The target is the bacterial indolepyruvate oxidoreductase subunit beta.

Target sequence: MESSGNVLFCGVGGQGIILASEILGLVLMRAGFDVKKSEVHGMAQRGGSVEAHLRYGEKVYSPLIGKGEADVVLAFEKLESLRYRRYMSEKTAVLVNTQEIFPPSVATGVEEYPRGVLETLESWGVRVYPIDAFSLARKAGEVRAVNSVLLGALSTFLPVDETLFFDVISERIPSRYKDANLKAFSLGRSGVTSRA

Starting minibinder: NEELEKEKRKVIKQIVLLSEDFQRKVMKHELKLSKLYGMIKEAGGDKKKKARLEKEYNKEMEKFYDVVLKYQEANAALLARLKEVWEAIAAQ

In silico complex, binder last:
Amino acid sequence: MESSGNVLFCGVGGQGIILASEILGLVLMRAGFDVKKSEVHGMAQRGGSVEAHLRYGEKVYSPLIGKGEADVVLAFEKLESLRYRRYMSEKTAVLVNTQEIFPPSVATGVEEYPRGVLETLESWGVRVYPIDAFSLARKAGEVRAVNSVLLGALSTFLPVDETLFFDVISERIPSRYKDANLKAFSLGRSGVTSRA
Amino acid sequence: NEELEKEKRKVIKQIVLLSEDFQRKVMKHELKLSKLYGMIKEAGGDKKKKARLEKEYNKEMEKFYDVVLKYQEANAALLARLKEVWEAIAAQ
């Protein structure tokens, strides 16, 4: 079995994308993998897009994911997921938070927020896993733990034991938020089980 | 009809302004957390430096979490209101 993978994180700035990618990187390094990652921010920073590339394996030579080479796309915002078709192929699982963050063009009336985002992803032949991460974070008792919900869902697609995630989250999240974040992780993981 | 459309546009504008305000306030916190994480990683076995950096990281995480909480609660309320307006428009 191949012990390597490419994970693309995407969404809007401030959703905890960088933090989530750092947690995953530490988990994978602790599991014994070589890990490379790179982040790209929107130039104008007008509610700009954020993407983080994370690659892992026995040896990784470049941090950037090639065309069609994403194994998993973890999308923190629903519409932003559509920006990254170039990284997707039929092998790709797209884990998509159903949260909507409206771009300025919607506020000015230039565009409506597009409908059918999930259907569009499905039409591309990728495997689509919608996740209402806000609702699960609220159920865990901490609405700020959306990124832990999404990491939980992601963990089902990775060759690592979930306890490594528990350990890293416990080390990186301040102690008063730890229990809720671990619960959020578990709820996210349960929401995706056996669909891969 | 025209009153519901005005309300729809008003709520959408509020959602976008909230998102822009959130982005401006939070990105510096997220980038600082990333920098502190790198410094903690580079501190290696220097326990005193590492402990100081971890304390600074935890304080910054609380600031980040405060901004995120306010955003998530306000945004969820606005999205719920938008859904109500959309449903009212569709009922006509």
């Amino acid at each position: 079995m191949e012990s390597s993978g490419n994970v693309l994180f995407c969404g809007v700035g401030g959703q905890g994308i960088i933090l989530a990618s750092e947690i995953l990187g530490l988990v994978l390094m602790r599991a014994g993998f070589d890990v490379k990652k790179s982040e790209v921010h929107g130039m104008a920073q007008r509610g700009g897009s954020v993407e983080a590339h994370l690659r892992y394996g026995e040896k990784v030579y470049s941090p950037l994911i090639g065309k069609g080479e994403a194994d998993v796309v973890l999308a923190f915002e629903k519409l932003e997921s559509l920006r990254y078709r170039r990284y997707m192929s039929e092998k790709t699982a797209v884990l998509v938070n159903t949260q909507e963050i409206f771009p300025p063009s919607v506020a000015t009336g230039v565009e409506e927020y597009p409908r059918g985002v999930l259907e569009t992803l499905e039409s591309w032949g990728v495997r689509v896993y919608p996740i209402d991460a806000f609702s699960l974070a609220r159920k865990a008792g901490e609405v700020r733990a959306v990124n832990s919900v999404l990491l939980g869902a992601l963990s089902t697609f990775l060759p690592v034991d979930e306890t490594l995630f528990f350990d890293v989250i416990s080390e990186r999240i301040p102690s008063r938020y730890k229990d809720a974040n671990l619960k959020a992780f578990s709820l996210g993981r349960s929401g995706v089980t056996s669909r891969a | 009809n025209e009153e519901l459309e005005k309300e729809k546009r008003k709520v959408i504008k509020q959602i976008v302004l909230l998102s822009e305000d959130f982005q401006r306030k939070v990105m510096k916190h997220e980038l600082k957390l990333s920098k502190l994480y790198g410094m903690i990683k580079e501190a290696g076995g220097d326990k005193k430096k590492k402990a100081r950096l971890e304390k600074e990281y935890n304080k910054e995480m609380e600031k980040f979490y405060d901004v995120v909480l306010k955003y998530q609660e306000a945004n969820a309320a606005l999205l719920a209101r938008l859904k109500e307006v959309w449903e009212a428009i569709a009922a006509q």

All structures and effects on binding described here are inferred by computation, not measured.

## Variant 1: F22Y/Q72M

What does F22Y/Q72M do to the starting binder?

The pair is predicted to be neutral. Neither design is placed reliably on the target, so contacts offer no explanation. The start remains the template, the best design so far, on which each variant is built.

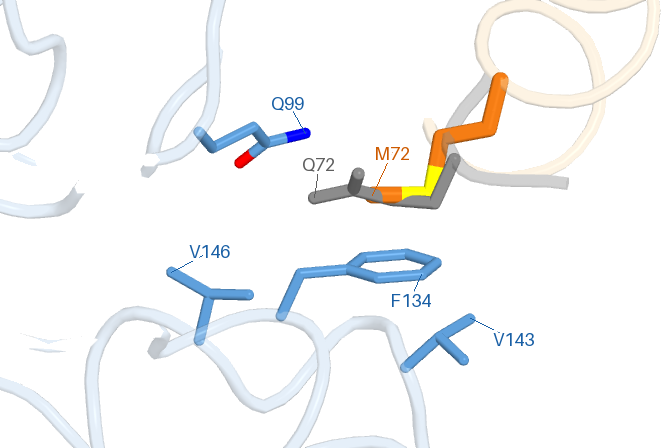
Q72M is shown with the old side chain in gray, the new one in orange and target residues Q99, F134, V143 and V146 in blue. The close-ups each come from a single predicted structure, whose polar contacts are dashed; the discussion ignores those that don't recur across predictions.

## Variant 2: Q23F/L31A

How does Q23F/L31A, in the binder's first helix, compare with the template?

It is a poorer predicted binder and is dropped. The binding mode is still uncertain, and neither substitution can be blamed alone.

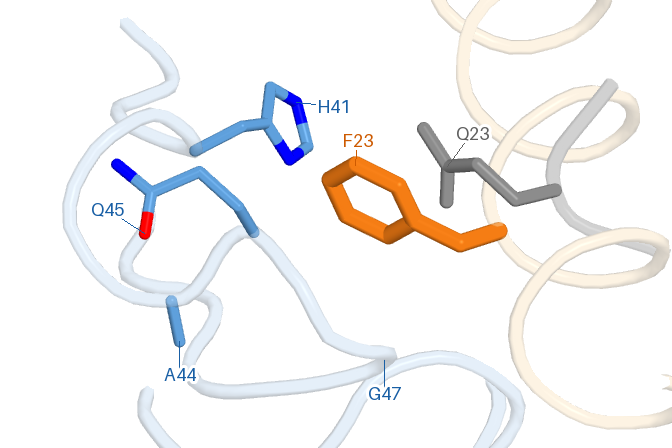
Q23F is shown near target H41, A44, Q45 and G47, with the old binder overlaid on the new pose.

## Variant 3: Y37F

What happens when Y37F removes a hydroxyl from helix 1?

Predicted affinity is higher, and this variant becomes the template. The binder now has a well-defined placement, with F37 against target L19, E22, I23, L26 and R172. This largely nonpolar helical patch probably suits a plain ring better than one bearing a polar group.

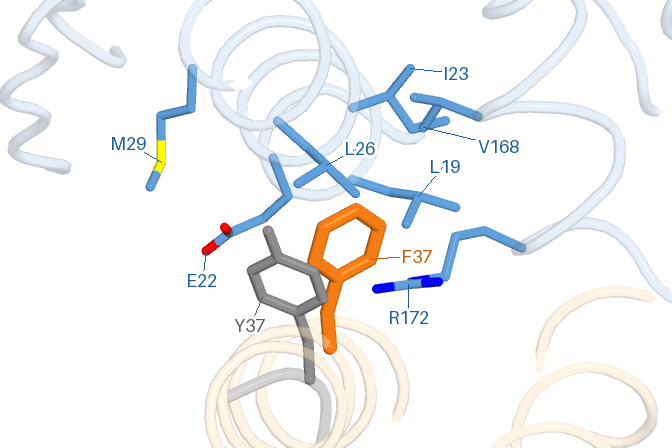
Y37F is shown among target L19, E22, I23, L26 and R172.

## Variant 4: E62Q/Y65S

What is the effect of E62Q/Y65S in helix 2?

The predicted effect is strongly negative. In the template, binder E62 forms a salt bridge with target R176 and a hydrogen bond to Y177. Binder Y65 lies against target R144 and Y177, with a backbone hydrogen bond to R144 and another hydrogen bond to N181. The variant has no reliable placement, which could reflect losing the charge, the ring or both.

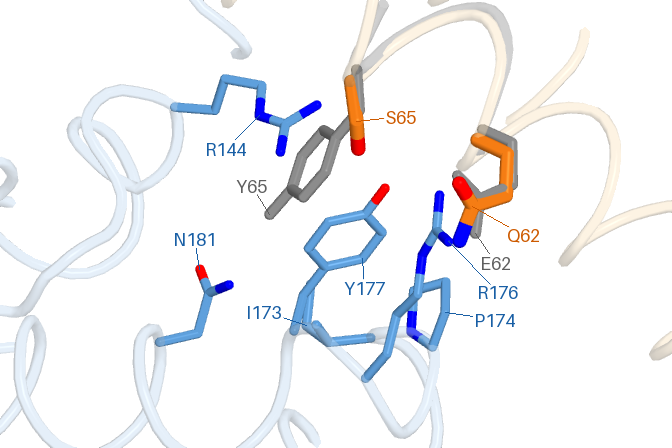
E62Q/Y65S is overlaid on the earlier pose, near target R144, R176, Y177 and N181.

## Variant 5: K13V/E30L

How does the binder fare when K13V/E30L makes two charged helix 1 residues nonpolar?

It is far inferior by the score, and its placement becomes uncertain. Binder K13 only grazes target A107, whereas binder E30 hydrogen-bonds to the backbone of target I17, I18 and L19. Leucine's side chain cannot make those bonds, so E30L is the likelier cause, though the pair does not isolate it.

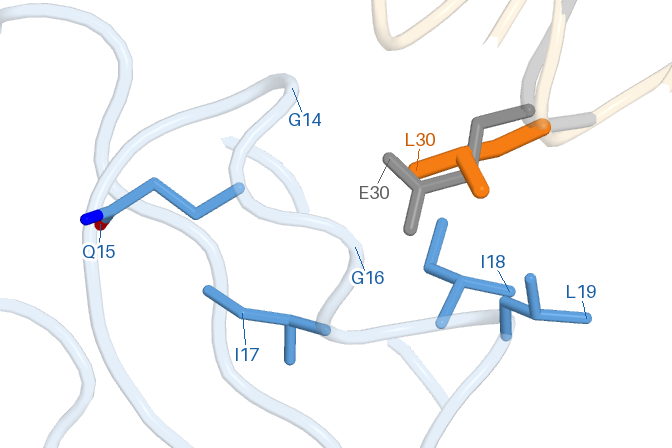
E30L is overlaid on the earlier pose, beside target G14 through L19.

## Variant 6: F37D

What follows from placing an acid in helix 1 with F37D?

Predicted affinity is much lower, so F37 stays. Its ring covers target L19, I23 and L26, while the aspartate variant has no dependable binding mode. As with tyrosine, polarity seems unwelcome here, and aspartate also gives up the ring's bulk.

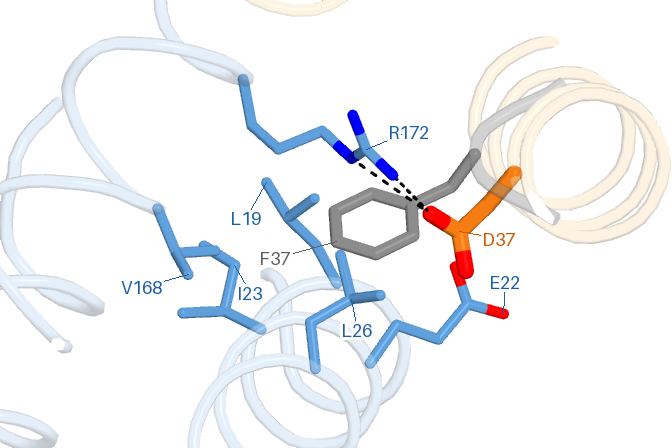
F37D is shown with target L19, E22, I23, L26 and R172.

## Variant 7: V16I

V16I adds one carbon to a helix 1 side chain. What is the result?

The substitution is predicted to be highly deleterious. Binder V16 rests against target F102 and A107, and with isoleucine the model no longer settles on a placement. The fit may be too close for a larger branched residue, although the contacts do not establish that.

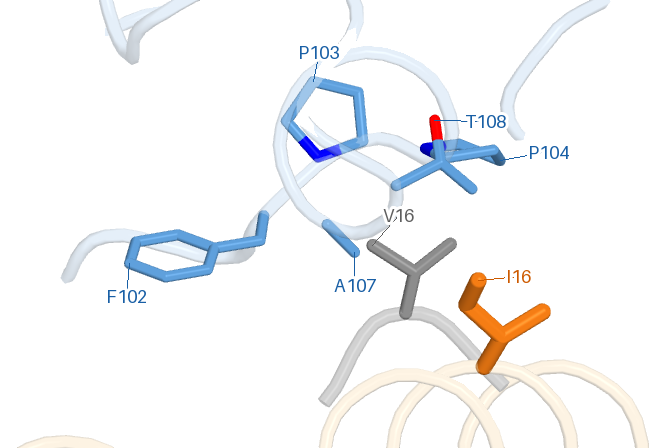
V16I is shown near target F102, P103, P104 and A107.

## Variant 8: Y65F

How does Y65F, in helix 2, affect the design?

It gives a much poorer predicted binder, with no reliable placement. Phenylalanine keeps the ring that meets target R144 and Y177 but lacks the hydroxyl. This suggests that the hydrogen bond from binder Y65 to target N181 matters. Unlike at binder position 37, the hydroxyl here appears to have a useful partner.

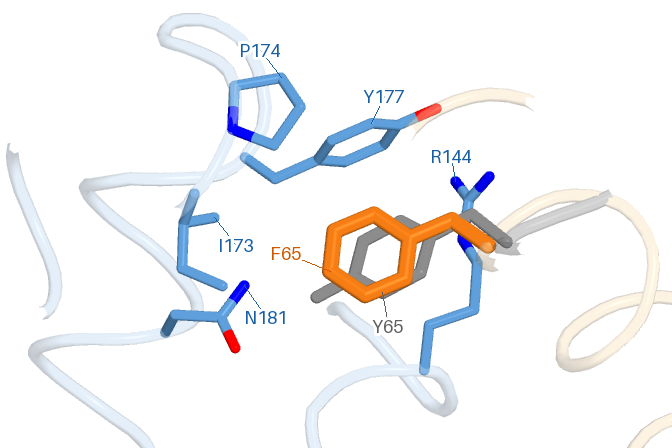
Y65F is shown with target R144, Y177 and N181.

## Variant 9: K41E

What does the charge reversal K41E do in helix 1?

The predicted effect is strongly positive, making this the new template. Binder K41 touches target L26 and M29. Its replacement keeps the L26 contact and forms a salt bridge with target R172, while binder N58 gains contact with target P174. Offering the arginine an opposite charge plausibly explains the gain.

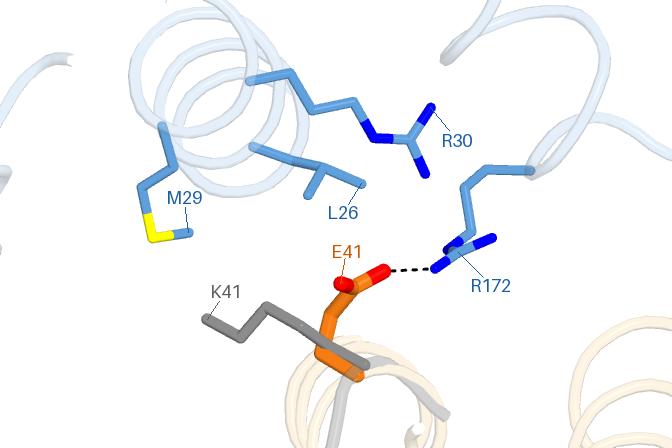
K41E is shown near target L26, M29, R30 and R172.

## Variant 10: N58W

How does N58W, in helix 2, compare with the template?

It is inferior by the score and is not kept. Binder N58 sits against target P174, but tryptophan only brushes target E171 and P174. The large ring apparently finds no pocket to fill.

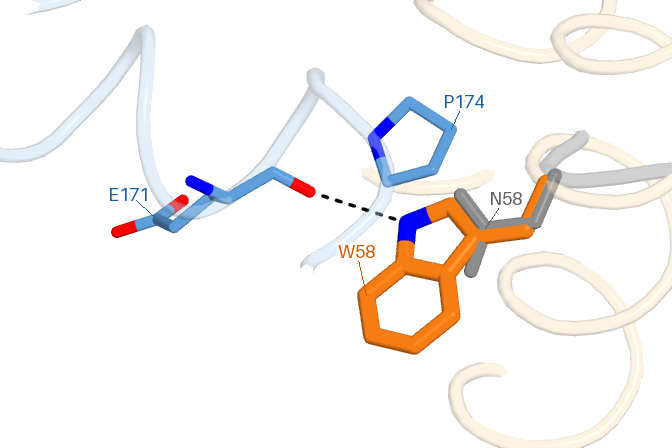
N58W is shown beside target E171 and P174.

## Variant 11: E30R

What comes of reversing a helix 1 charge with E30R?

Predicted affinity is far lower, and the binding mode becomes unclear. Binder E30 hydrogen-bonds to the backbone of target I17, I18 and L19 at the start of a helix, where exposed NH groups favor a negative acceptor. Neither arginine nor leucine can play that role, which would explain both results at this position.

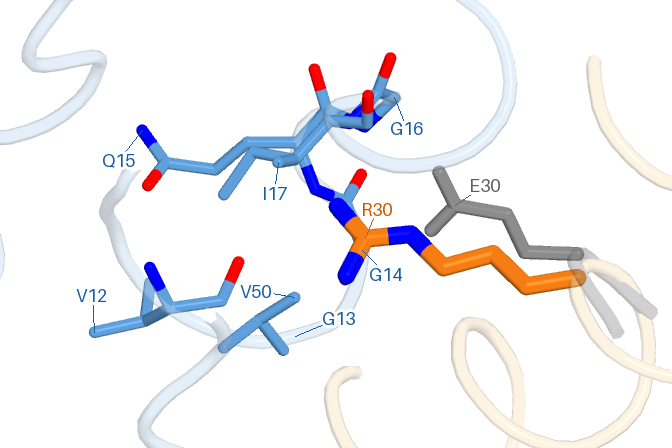
E30R is overlaid on the earlier pose, near target V12 through I17 and V50.

## Variant 12: E62Y

What happens when E62Y exchanges a helix 2 acid for an aromatic ring?

The change is predicted to be deleterious, so E62 stays. Tyrosine lies against target P174, R176 and Y177, but the salt bridge to R176 and hydrogen bond to Y177 disappear. Elsewhere, binder Y65 gains contact with target E142, while binder M27 loses target G13 and binder E30 loses its bond to target L19. The added packing seems not to repay these losses.

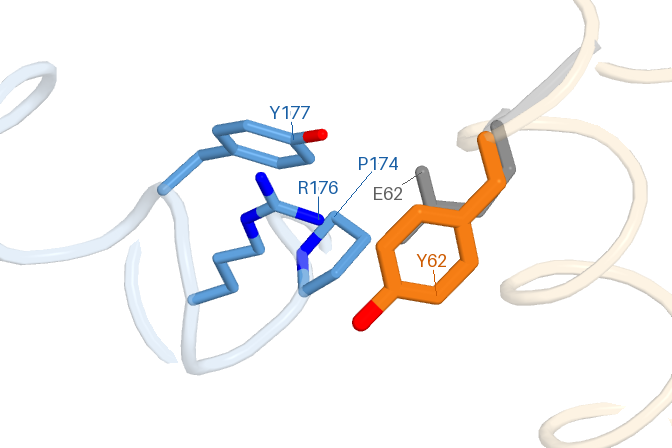
E62Y is shown with target P174, R176 and Y177.

## Variant 13: I40V

What is the effect of shortening a helix 1 side chain with I40V?

Predicted affinity is about the same, and the template is unchanged. Binder I40 makes only glancing contact with target R172. Valine sits against it more fully, but binder E30 loses its bond to the target L19 backbone. These shifts may offset each other or simply matter little.

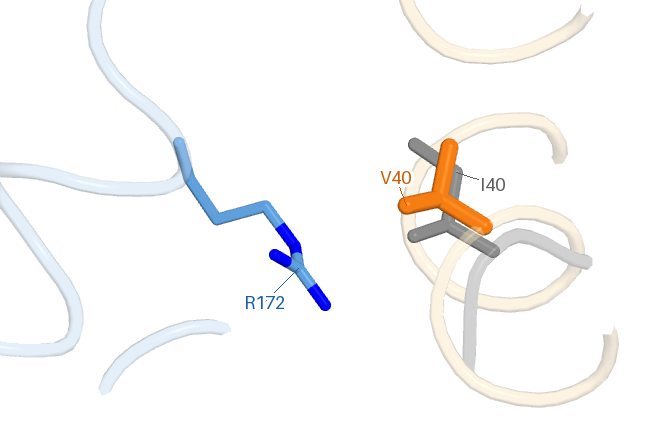
I40V is shown beside target R172.

## Variant 14: I15L/Y71F

How does I15L/Y71F, with one substitution in each helix, fare?

It is a better predicted binder and becomes the template. Neither old residue touches the target consistently, whereas binder L15 meets target F102 and binder F71 meets target I101. Binder I12 and E20 gain contacts with target E111 and P104, respectively, and binder S19 hydrogen-bonds to the target F102 backbone. Binder Y65 loses its backbone bond to target R144. A closer fit along the loop around target F102 probably helps, but neither substitution can be credited alone.

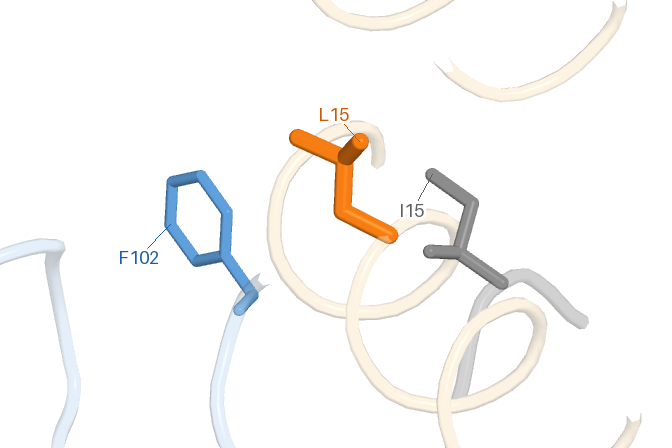
I15L is shown beside target F102.

## Variant 15: F37Y

What does F37Y, restoring the original tyrosine, do in this template?

The predicted effect is negative, and F37 is retained. Tyrosine keeps contact with target L26 and R172 but loses L19, E22 and I23. Binder Y57 gains a hydrogen bond to target R172, while binder E41 loses both its salt bridge to that arginine and its contact with target L26. The hydroxyl seems to shift the ring away from part of the nonpolar patch and disturb its neighbors.

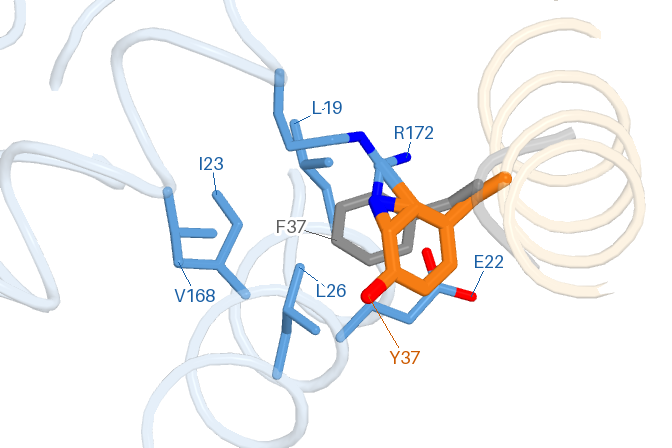
F37Y is shown among target L19, E22, I23, L26 and R172.

## The best design and what the target favors

The best design carries I15L/Y37F/K41E/Y71F. It is far superior to the start by the score, and its interface is modelled with confidence.

Final sequence: NEELEKEKRKVIKQLVLLSEDFQRKVMKHELKLSKLFGMIEEAGGDKKKKARLEKEYNKEMEKFYDVVLKFQEANAALLARLKEVWEAIAAQ

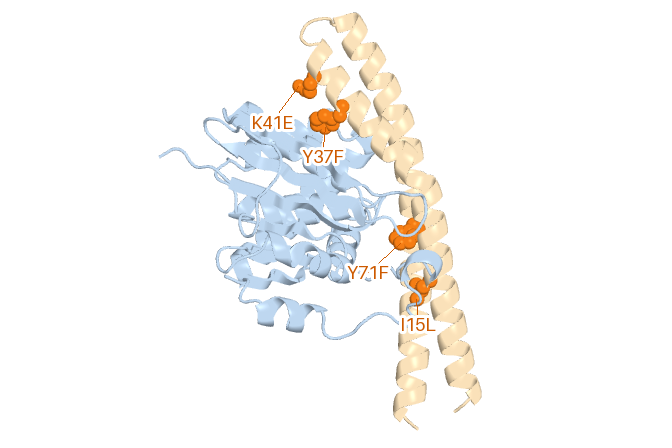
The final complex is shown with the target in pale blue, the binder in pale orange and side chains that differ from the start as orange spheres.

On binder helix 1, the predictions favor glutamate at 30 to cap the target helix beginning at I17, phenylalanine at 37 to cover target L19, I23 and L26, and glutamate at 41 to pair with target R172. On helix 2, they favor glutamate at 62 for target R176 and Y177, and tyrosine at 65, whose hydroxyl can reach target N181. Against target I101 and F102, they favor closely fitting nonpolar side chains: binder V16, with L15 and F71 supported as a pair.

The predictions argue against polar groups at binder position 37, replacing the acids at 30 or 62, removing the hydroxyl at 65, and adding bulk with isoleucine at 16 or tryptophan at 58. Overall, they favor polar groups where the target offers a partner and snug nonpolar packing where it does not.